Minibinder variants against a Cse2 family protein

The target is a CRISPR-associated protein of the Cse2 family, from Cyanophyceae.

Target sequence: MSTTQISSHNRLERAKKFLQEIKDRLKNDTGAKAAFKRALSGEHHHLRKIYPFVLPYLQGIPEQEQDIWIFVACLSVYHDQDMEPEVSNFAKSCRELQDSTESKGPERRFRALLETDLDYTEYPIIALVKQMKSKKDRKISVYYPQLIADLCLWNHPDQVVQDRWAKTFWQVSSSGSAKAEETDDVSSEVSDDLREDVG

Starting binder sequence: SKYEEIAEIVKELIKQGKRVEAYDILAQMADEDIERLARYVLRKYGGIERHRERLESIFNAKDVFPSPRRYYIELRNAVFRVLAGA

A model of the two together, with the target as the first chain:
């Protein structure tokens, strides 16, 4: 039925709404923001303090996804930015981080992240986001709604998210363009004769 | 049935090359529904040995996975692979 295709689109749109609702709810609440940042540790007593703020907005989200949504919400409070950043996904953010430094540290962390099981991705992601936030001359943006969507698909047996992230990180760096996200949706810029090759 | 309809939707999306959308259906289903879908898929496609073995190996190993979460991930993946090969 068509509801599943709408559901995939709905997850990204619901993630945008969820993160905006969290941002609005916390706008003038410094104590709540601090609680969200402490919850990045993953410790239960810190997580419980943010449940009153986050759980009301998770109604209808599959239970197996909710930890991902909560984790990304905490990241979005820690490294706050505009809702519509120009980066297409987290791999683009990592590419910009690598481009901003002579160190190969970001690339090593990103490569390791691609090989990491979902249950262990939080610490590598936090480490990379800390570096993105620390760039004093220009903070590196993260598109958090897409990060939610990508982590929810991390277990795909074809590793579709990991492959897309790898292509974003290593294949488009020569262009230097921050607009790689449009090319992800319109991969047909490569060739227009391939639309029926499945079957 | 509900599970017959879901299986046919997933198969059709895979046939169209929409493998991300197809898996996303399975990823969003509750664990209880995935188990029922997997049993439906085993009944329908288990006449073919590779499909039967793929699903039965997960069912038979339920108690030896490191966690219930890993079991349901592997079950989703087995269902996806059977429907992709059907």
């Amino acid at each position: 039925m068509s509801t599943t295709q709408i559901s995939s689109h709905n997850r990204l749109e619901r993630a945008k709404k969820f993160l905006q609702e969290i941002k609005d709810r916390l706008k003038n609440d410094t104590g709540a923001k601090a609680a969200f940042k402490r919850a990045l540790s993953g410790e239960h007593h810190h997580l419980r303090k943010i449940y009153p703020f986050v759980l009301p907005y998770l109604q209808g989200i599959p239970e197996q996804e909710q930890d991902i949504w909560i984790f990304v919400a905490c990241l979005s409070v820690y490294h706050d930015q505009d809702m519509e950043p120009e980066v297409s996904n987290f791999a683009k953010s990592c590419r910009e981080l690598q481009d901003s430094t002579e160190s190969k540290g970001p690339e090593r962390r990103f490569r390791a992240l691609l090989e990491t099981d979902l249950d262990y991705t939080e610490y590598p992601i936090i480490a990379l986001v800390k570096q993105m936030k620390s760039k004093k001359d220009r903070k590196i943006s993260v598109y958090y709604p897409q990060l939610i969507a990508d982590l929810c698909l991390w277990n795909h047996p074809d590793q579709v998210v990991q492959d897309r992230w790898a292509k974003t990180f290593w294949q488009v760096s020569s262009s230097g363009s921050a607009k790689a996200e449009e090319t992800d949706d319109v991969s047909s810029e490569v060739s227009d004769d391939l639309r029926e090759d499945v079957g | 049935s509900k599970y017959e309809e879901i299986a046919e939707i997933v198969k059709e999306l895979i046939k169209q090359g929409k493998r991300v959308e197809a898996y996303d259906i399975l990823a969003q289903m509750a664990d209880e529904d995935i188990e029922r879908l997997a049993r439906y898929v085993l009944r329908k496609y288990g006449g073919i040995e590779r499909h039967r073995e793929r699903l039965e190996s997960i069912f038979n190993a339920k108690d030896v996975f490191p966690s219930p979460r890993r079991y349901y991930i592997e079950l989703r993946n087995a269902v996806f692979r059977v429907l992709a090969g059907a």

All structures and binding outcomes here are computational predictions, and none has been measured.

Trial 1. What do Q16W and R70H do to the starting binder, which serves as the first reference? Binder Q16, in helix 1, has no lasting contact with the target, while R70, in helix 5, forms a salt bridge with target D117.

Result: The modelled interface deteriorates sharply, and the reference is unchanged. The variant cannot be placed reliably on the target. Histidine is shorter than arginine and mostly uncharged, so losing the salt bridge may contribute, but its effect cannot be separated from that of the bulky tryptophan.

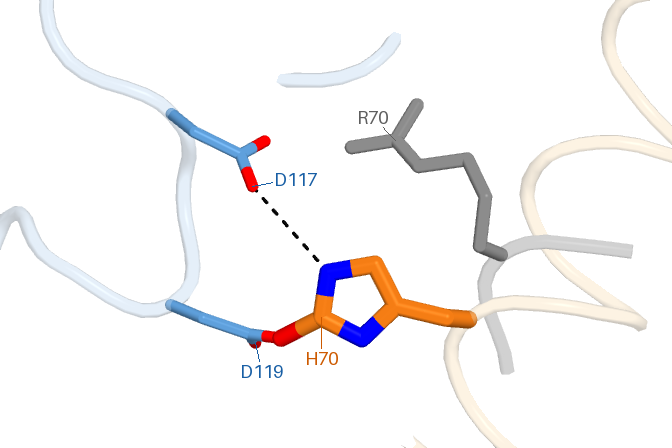
R70H is shown near target D117 and D119, with the old side chain gray, the new one orange and the target's residues blue. The close-ups each come from a single predicted structure, whose polar contacts are dashed; the text follows the consensus of the predictions, so the two can differ.

Trial 2. How does the binder fare with V20E? Its V20 sits in helix 2 and rests against target V160.

Result: The variant comes out ahead in the prediction and becomes the reference. E20 still touches target V160, also lies against L153, and forms a salt bridge with R164. Glutamate probably suits this spot because its carbon stem can cover the nonpolar residues while its acidic tip reaches the positive charge beside them.

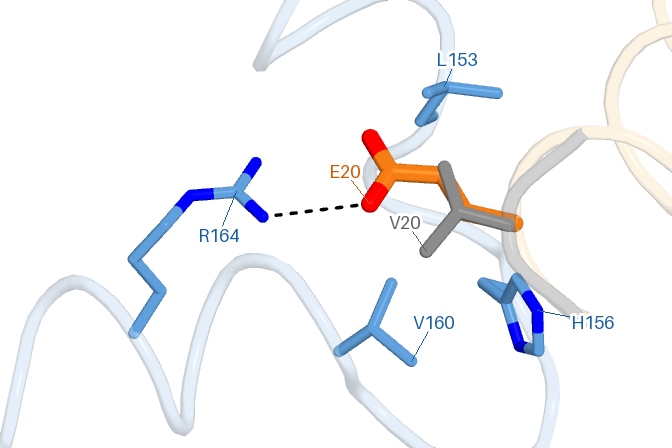
V20E is shown with target L153, H156, V160 and R164.

Trial 3. What follows from F80L, in helix 5? The ring of binder F80 lies against target H156 and P157.

Result: This mutation is predicted to be very harmful, so F80 stays. No dependable bound arrangement emerges for the variant. Leucine is also hydrophobic, which suggests that the size and flat face of phenylalanine matter here, as aromatic rings often fit well against histidine and proline.

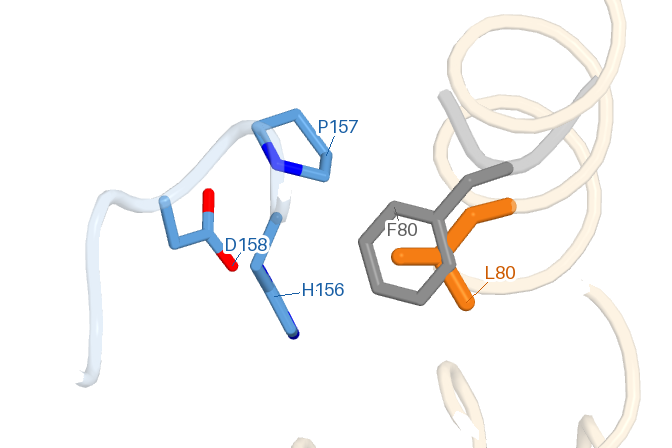
F80L is shown beside target H156, P157 and D158.

Trial 4. What is the effect of R70M? In the model of the current reference, binder R70 only grazes target D117, D119 and N155.

Result: The variant falls behind in the prediction and is set aside. M70 retains just a faint contact with target D119. Methionine is long but neutral, so a positive charge near these aspartates may be useful even when direct contact is light.

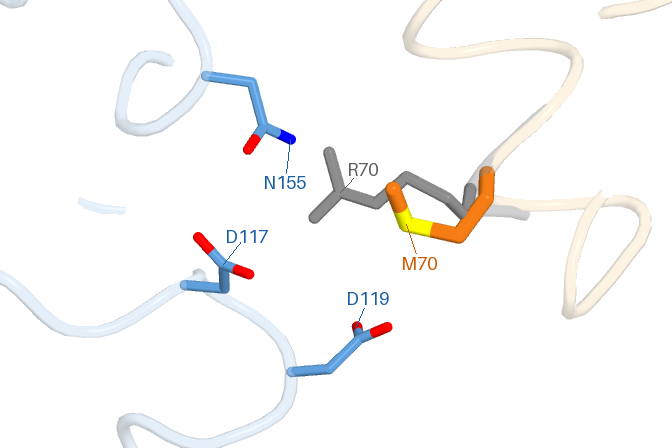
R70M is shown with target D117, D119 and N155.

Trial 5. What happens when D31N and R69K are made together? Binder D31, in helix 3, brushes target Q64, and binder R69, in helix 5, forms salt bridges with target D67 and D119.

Result: The modelled interface improves, and both mutations enter the reference. N31 still brushes target Q64, while K69 makes only light contact with target D119 in this model. With salt bridges lost and nothing added, the contacts do not explain the gain, and neither mutation can be credited alone.

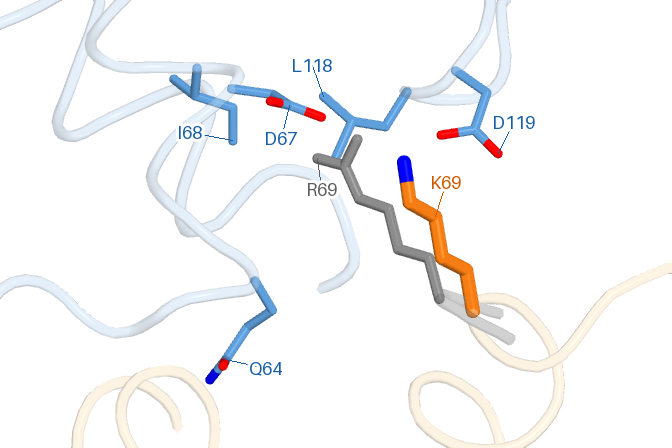
R69K is shown among target Q64, D67, I68, L118 and D119.

Trial 6. How does N77I compare with the reference? Binder N77, in helix 5, hydrogen bonds to the backbone of target N155 and rests on P157.

Result: The mutation is predicted to be helpful and is carried forward. I77 keeps the contact with target P157 but gives up the hydrogen bond, and elsewhere binder D24 loses its contact with target S8. A nonpolar side chain may be a better neighbor for the proline, and isoleucine also tends to fit a helix better than asparagine does.

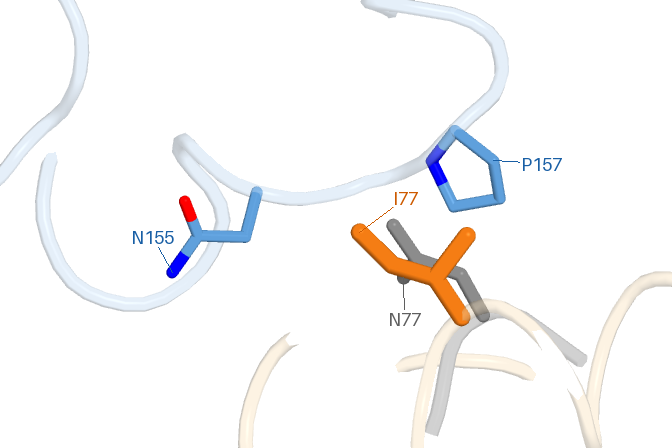
N77I is shown next to target N155 and P157.

Trial 7. What does I73T do, one turn away in the same helix? Binder I73 sits against target N155.

Result: Threonine comes out ahead in the prediction, and the reference now includes it. T73 touches the same target residue, with no new hydrogen bond evident. A smaller, more polar side chain may be more comfortable beside asparagine, though the contacts themselves leave the reason open.

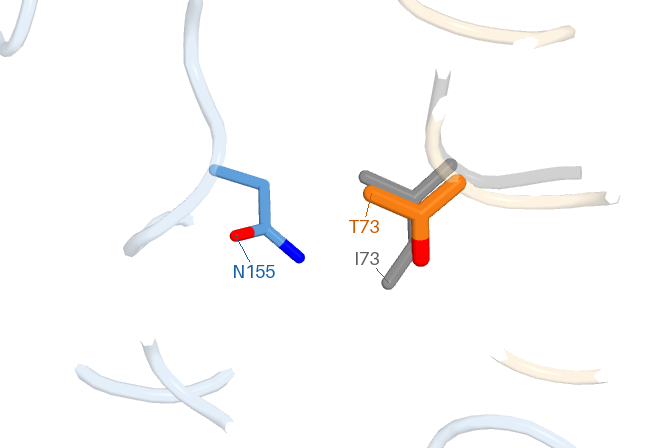
I73T is shown with target N155.

Trial 8. What comes of shortening the binder's acidic side chain with E20D? E20 lies across target L153 and V160 and pairs with R164.

Result: The modelled interface deteriorates greatly, and E20 is retained. D20 keeps the salt bridge with target R164 and the contact with V160, but no longer reaches L153. Charge alone therefore seems insufficient. The extra methylene of glutamate probably supplies a reach that both aspartate and the earlier valine lack.

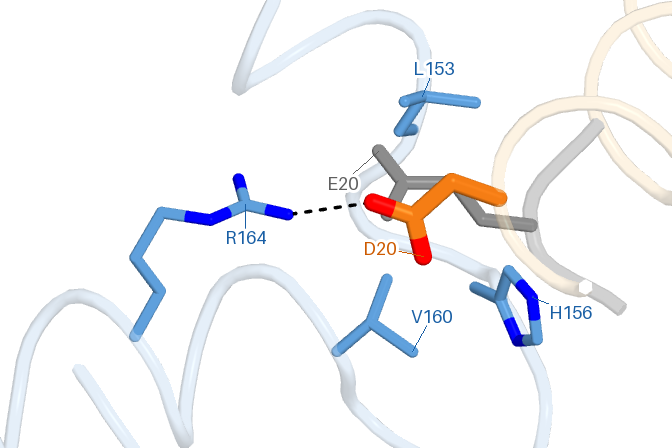
E20D is shown with target L153, H156, V160 and R164.

Trial 9. How does exchanging one basic residue for another, R70K, play out? In the current reference, binder R70 forms a salt bridge with target D117.

Result: The exchange is predicted to be harmless but brings no clear gain, so the reference keeps arginine. K70 pairs with target D119 instead. Together with the setback for methionine, this suggests that the position benefits from a positive charge and that either aspartate can be its partner.

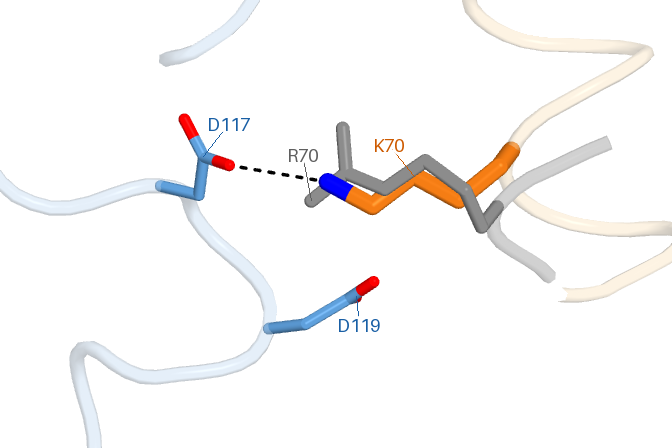
R70K is shown near target D117 and D119.

Trial 10. What happens with Q28F, in helix 2? Binder Q28 hydrogen bonds to the backbone of target S7 and leans on R11.

Result: The two designs come out about level in the prediction, and Q28 stays. F28 trades the glutamine's contacts for packing against target P62. The new nonpolar contact may roughly make up for what is lost, leaving this position more than one way to meet the target.

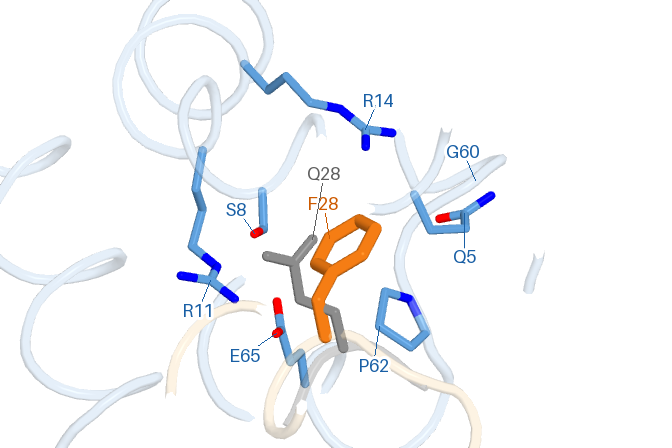
Q28F is shown among target Q5, S8, R11, R14, G60, P62 and E65.

Trial 11. What does the charge reversal R50D do? Binder R50 lies in helix 4 and has no consistent partner on the target.

Result: The modelled interface is essentially unchanged, and the mutation is not adopted. D50 finds no regular partner either. The position probably lies far enough outside the binding surface for its charge to matter little.

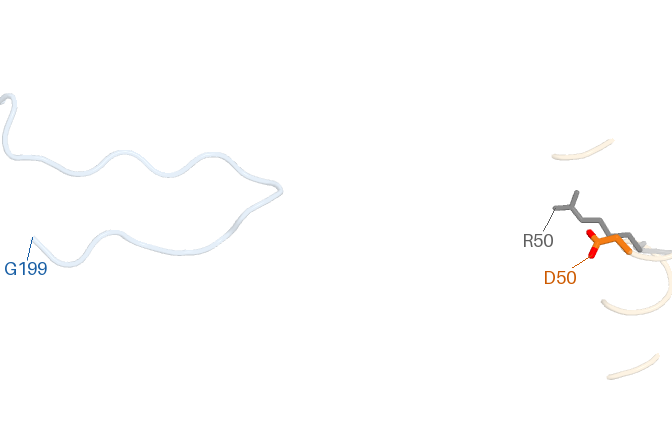
R50D is shown with target G199.

Trial 12. How does the design respond to Y23M? Binder Y23 projects from helix 2 onto target N155, H156 and P157.

Result: The variant comes out far behind in the prediction, leaving the reference as it is. Its position on the target is too uncertain for new contacts to be described. The broad, rigid ring of tyrosine likely supports this target loop in a way that a slender, flexible methionine cannot.

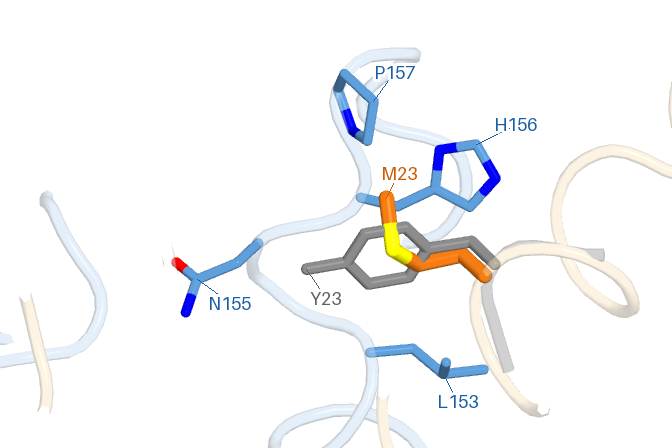
Y23M is shown with target L153, N155, H156 and P157, with the variant overlaid on the reference pose.

Trial 13. What is the effect of A86N? Binder A86 ends the chain in a loop and makes no sustained contact with the target.

Result: This mutation is predicted to be neutral, and the reference keeps alanine. N86 also stays free of the target, which is probably why a more polar residue makes so little difference.

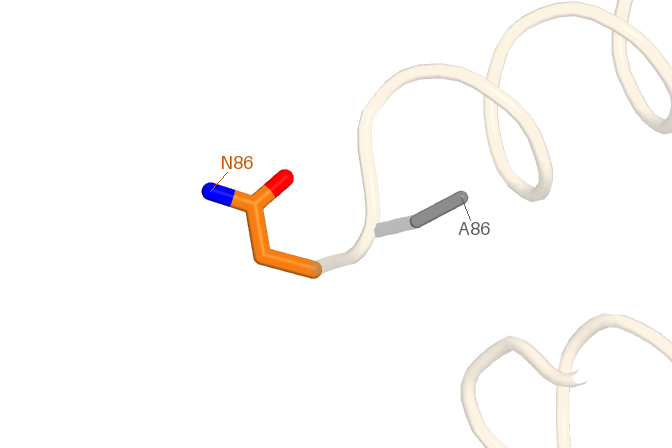
A86N is shown with the old binder overlaid on the new pose and no target residue near enough to draw.

Trial 14. What follows from R81I, in helix 5? Binder R81 makes only glancing contact with target P157.

Result: The modelled interface deteriorates markedly, so R81 remains. I81 has no persistent contact with the target, and elsewhere binder K69 switches its salt bridge from target D119 to D67. These small shifts do not account for so large a loss. Arginine might contribute through longer-range attraction or by stabilizing the binder's helix.

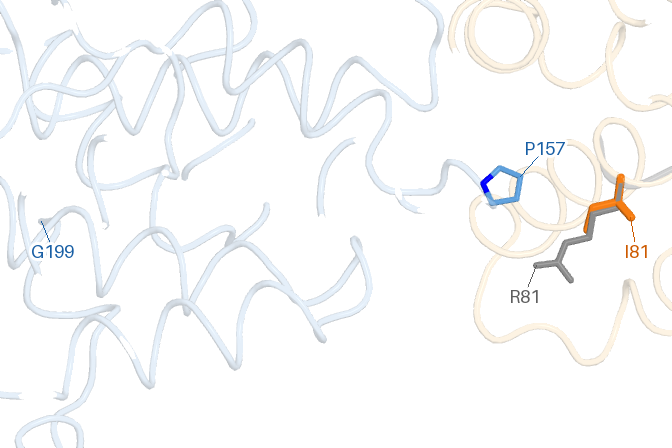
R81I is shown with target P157 and G199.

Trial 15. What do E20F and R76L do in combination? Binder E20 touches target L153 and V160 and pairs with R164, while binder R76, in helix 5, rests against target Q64.

Result: The pair is predicted to be strongly harmful, and neither mutation is kept. The model gives no trustworthy placement of the binder. Phenylalanine cannot form the salt bridge and may crowd the site, while leucine may be a poor partner for the polar Q64 of the target. Either mutation, or both, could be responsible.

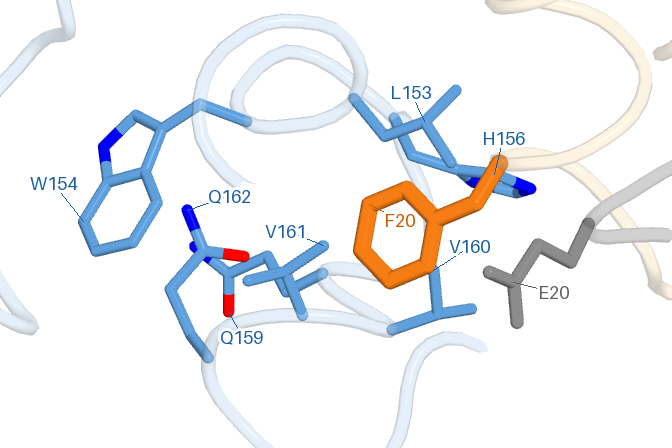
E20F is shown with target L153, W154, H156, Q159, V160, V161 and Q162, with the variant overlaid on the reference pose.

Trial 16. How does the binder fare with R19Q and R76H? Binder R19, in helix 2, makes a backbone hydrogen bond to target H156 and a salt bridge with D158, and binder R76 lies against target Q64.

Result: This variant trails far behind in the prediction, and the reference stands. How it would sit on the target is unresolved. Glutamine lacks the charge to form a salt bridge with target D158, which is one plausible cause. Both variants that replace binder R76 do badly, but each carries another mutation, so the role of R76 remains uncertain.

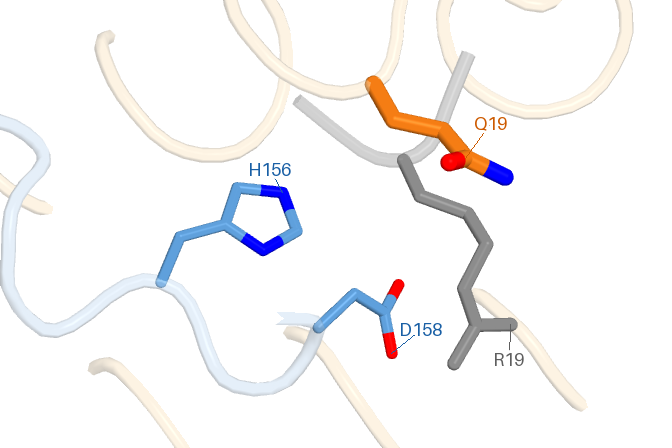
R19Q is shown beside target H156 and D158.

The best design overall is the reference reached in trial 7, carrying V20E, D31N, R69K, I73T and N77I. It comes out far ahead of the starting binder in the prediction, and its interface is modelled with confidence.

Final binder sequence: SKYEEIAEIVKELIKQGKREEAYDILAQMANEDIERLARYVLRKYGGIERHRERLESIFNAKDVFPSPKRYYTELRIAVFRVLAGA

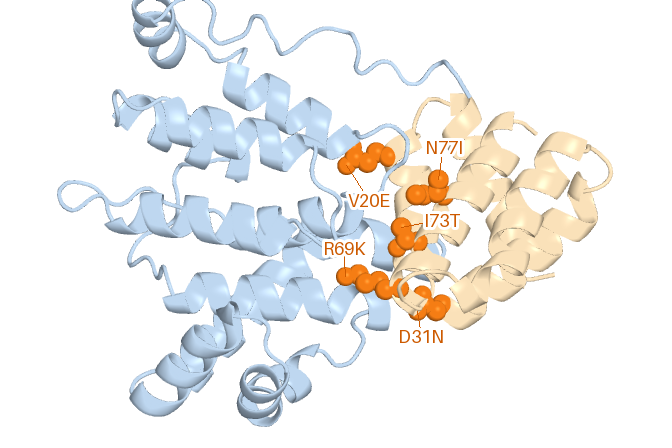
The whole final complex is shown with the target pale blue, the binder pale orange and the side chains that differ from the start as orange spheres.

What does this target want from a binder? The predictions favor one whose helices 2 and 5 close around the target loop from N155 to D158. Aromatic side chains at binder positions 23 and 80 appear central, supported by a nonpolar isoleucine at 77 and a small, polar threonine at 73. At binder position 20, they favor glutamate, long enough to touch target L153 and V160 while pairing with R164.

Around this center, the models favor complementary charges. Binder position 70 accepts arginine or lysine facing target D117 and D119. Binder R19, D24 and K69 pair with target D158, R11 and D119 respectively, while binder R76 and backbone hydrogen bonds from A27 and M29 engage target Q64, although no trial isolates their contributions. Binder positions 28, 50 and 86 tolerate the substitutions tried.

The predictions argue against swapping the binder's rings at 23 and 80 for slimmer hydrophobic side chains, shortening E20 or removing the charge at 70. They also favor keeping R81, which shows that a residue with little direct contact is not always safe to change.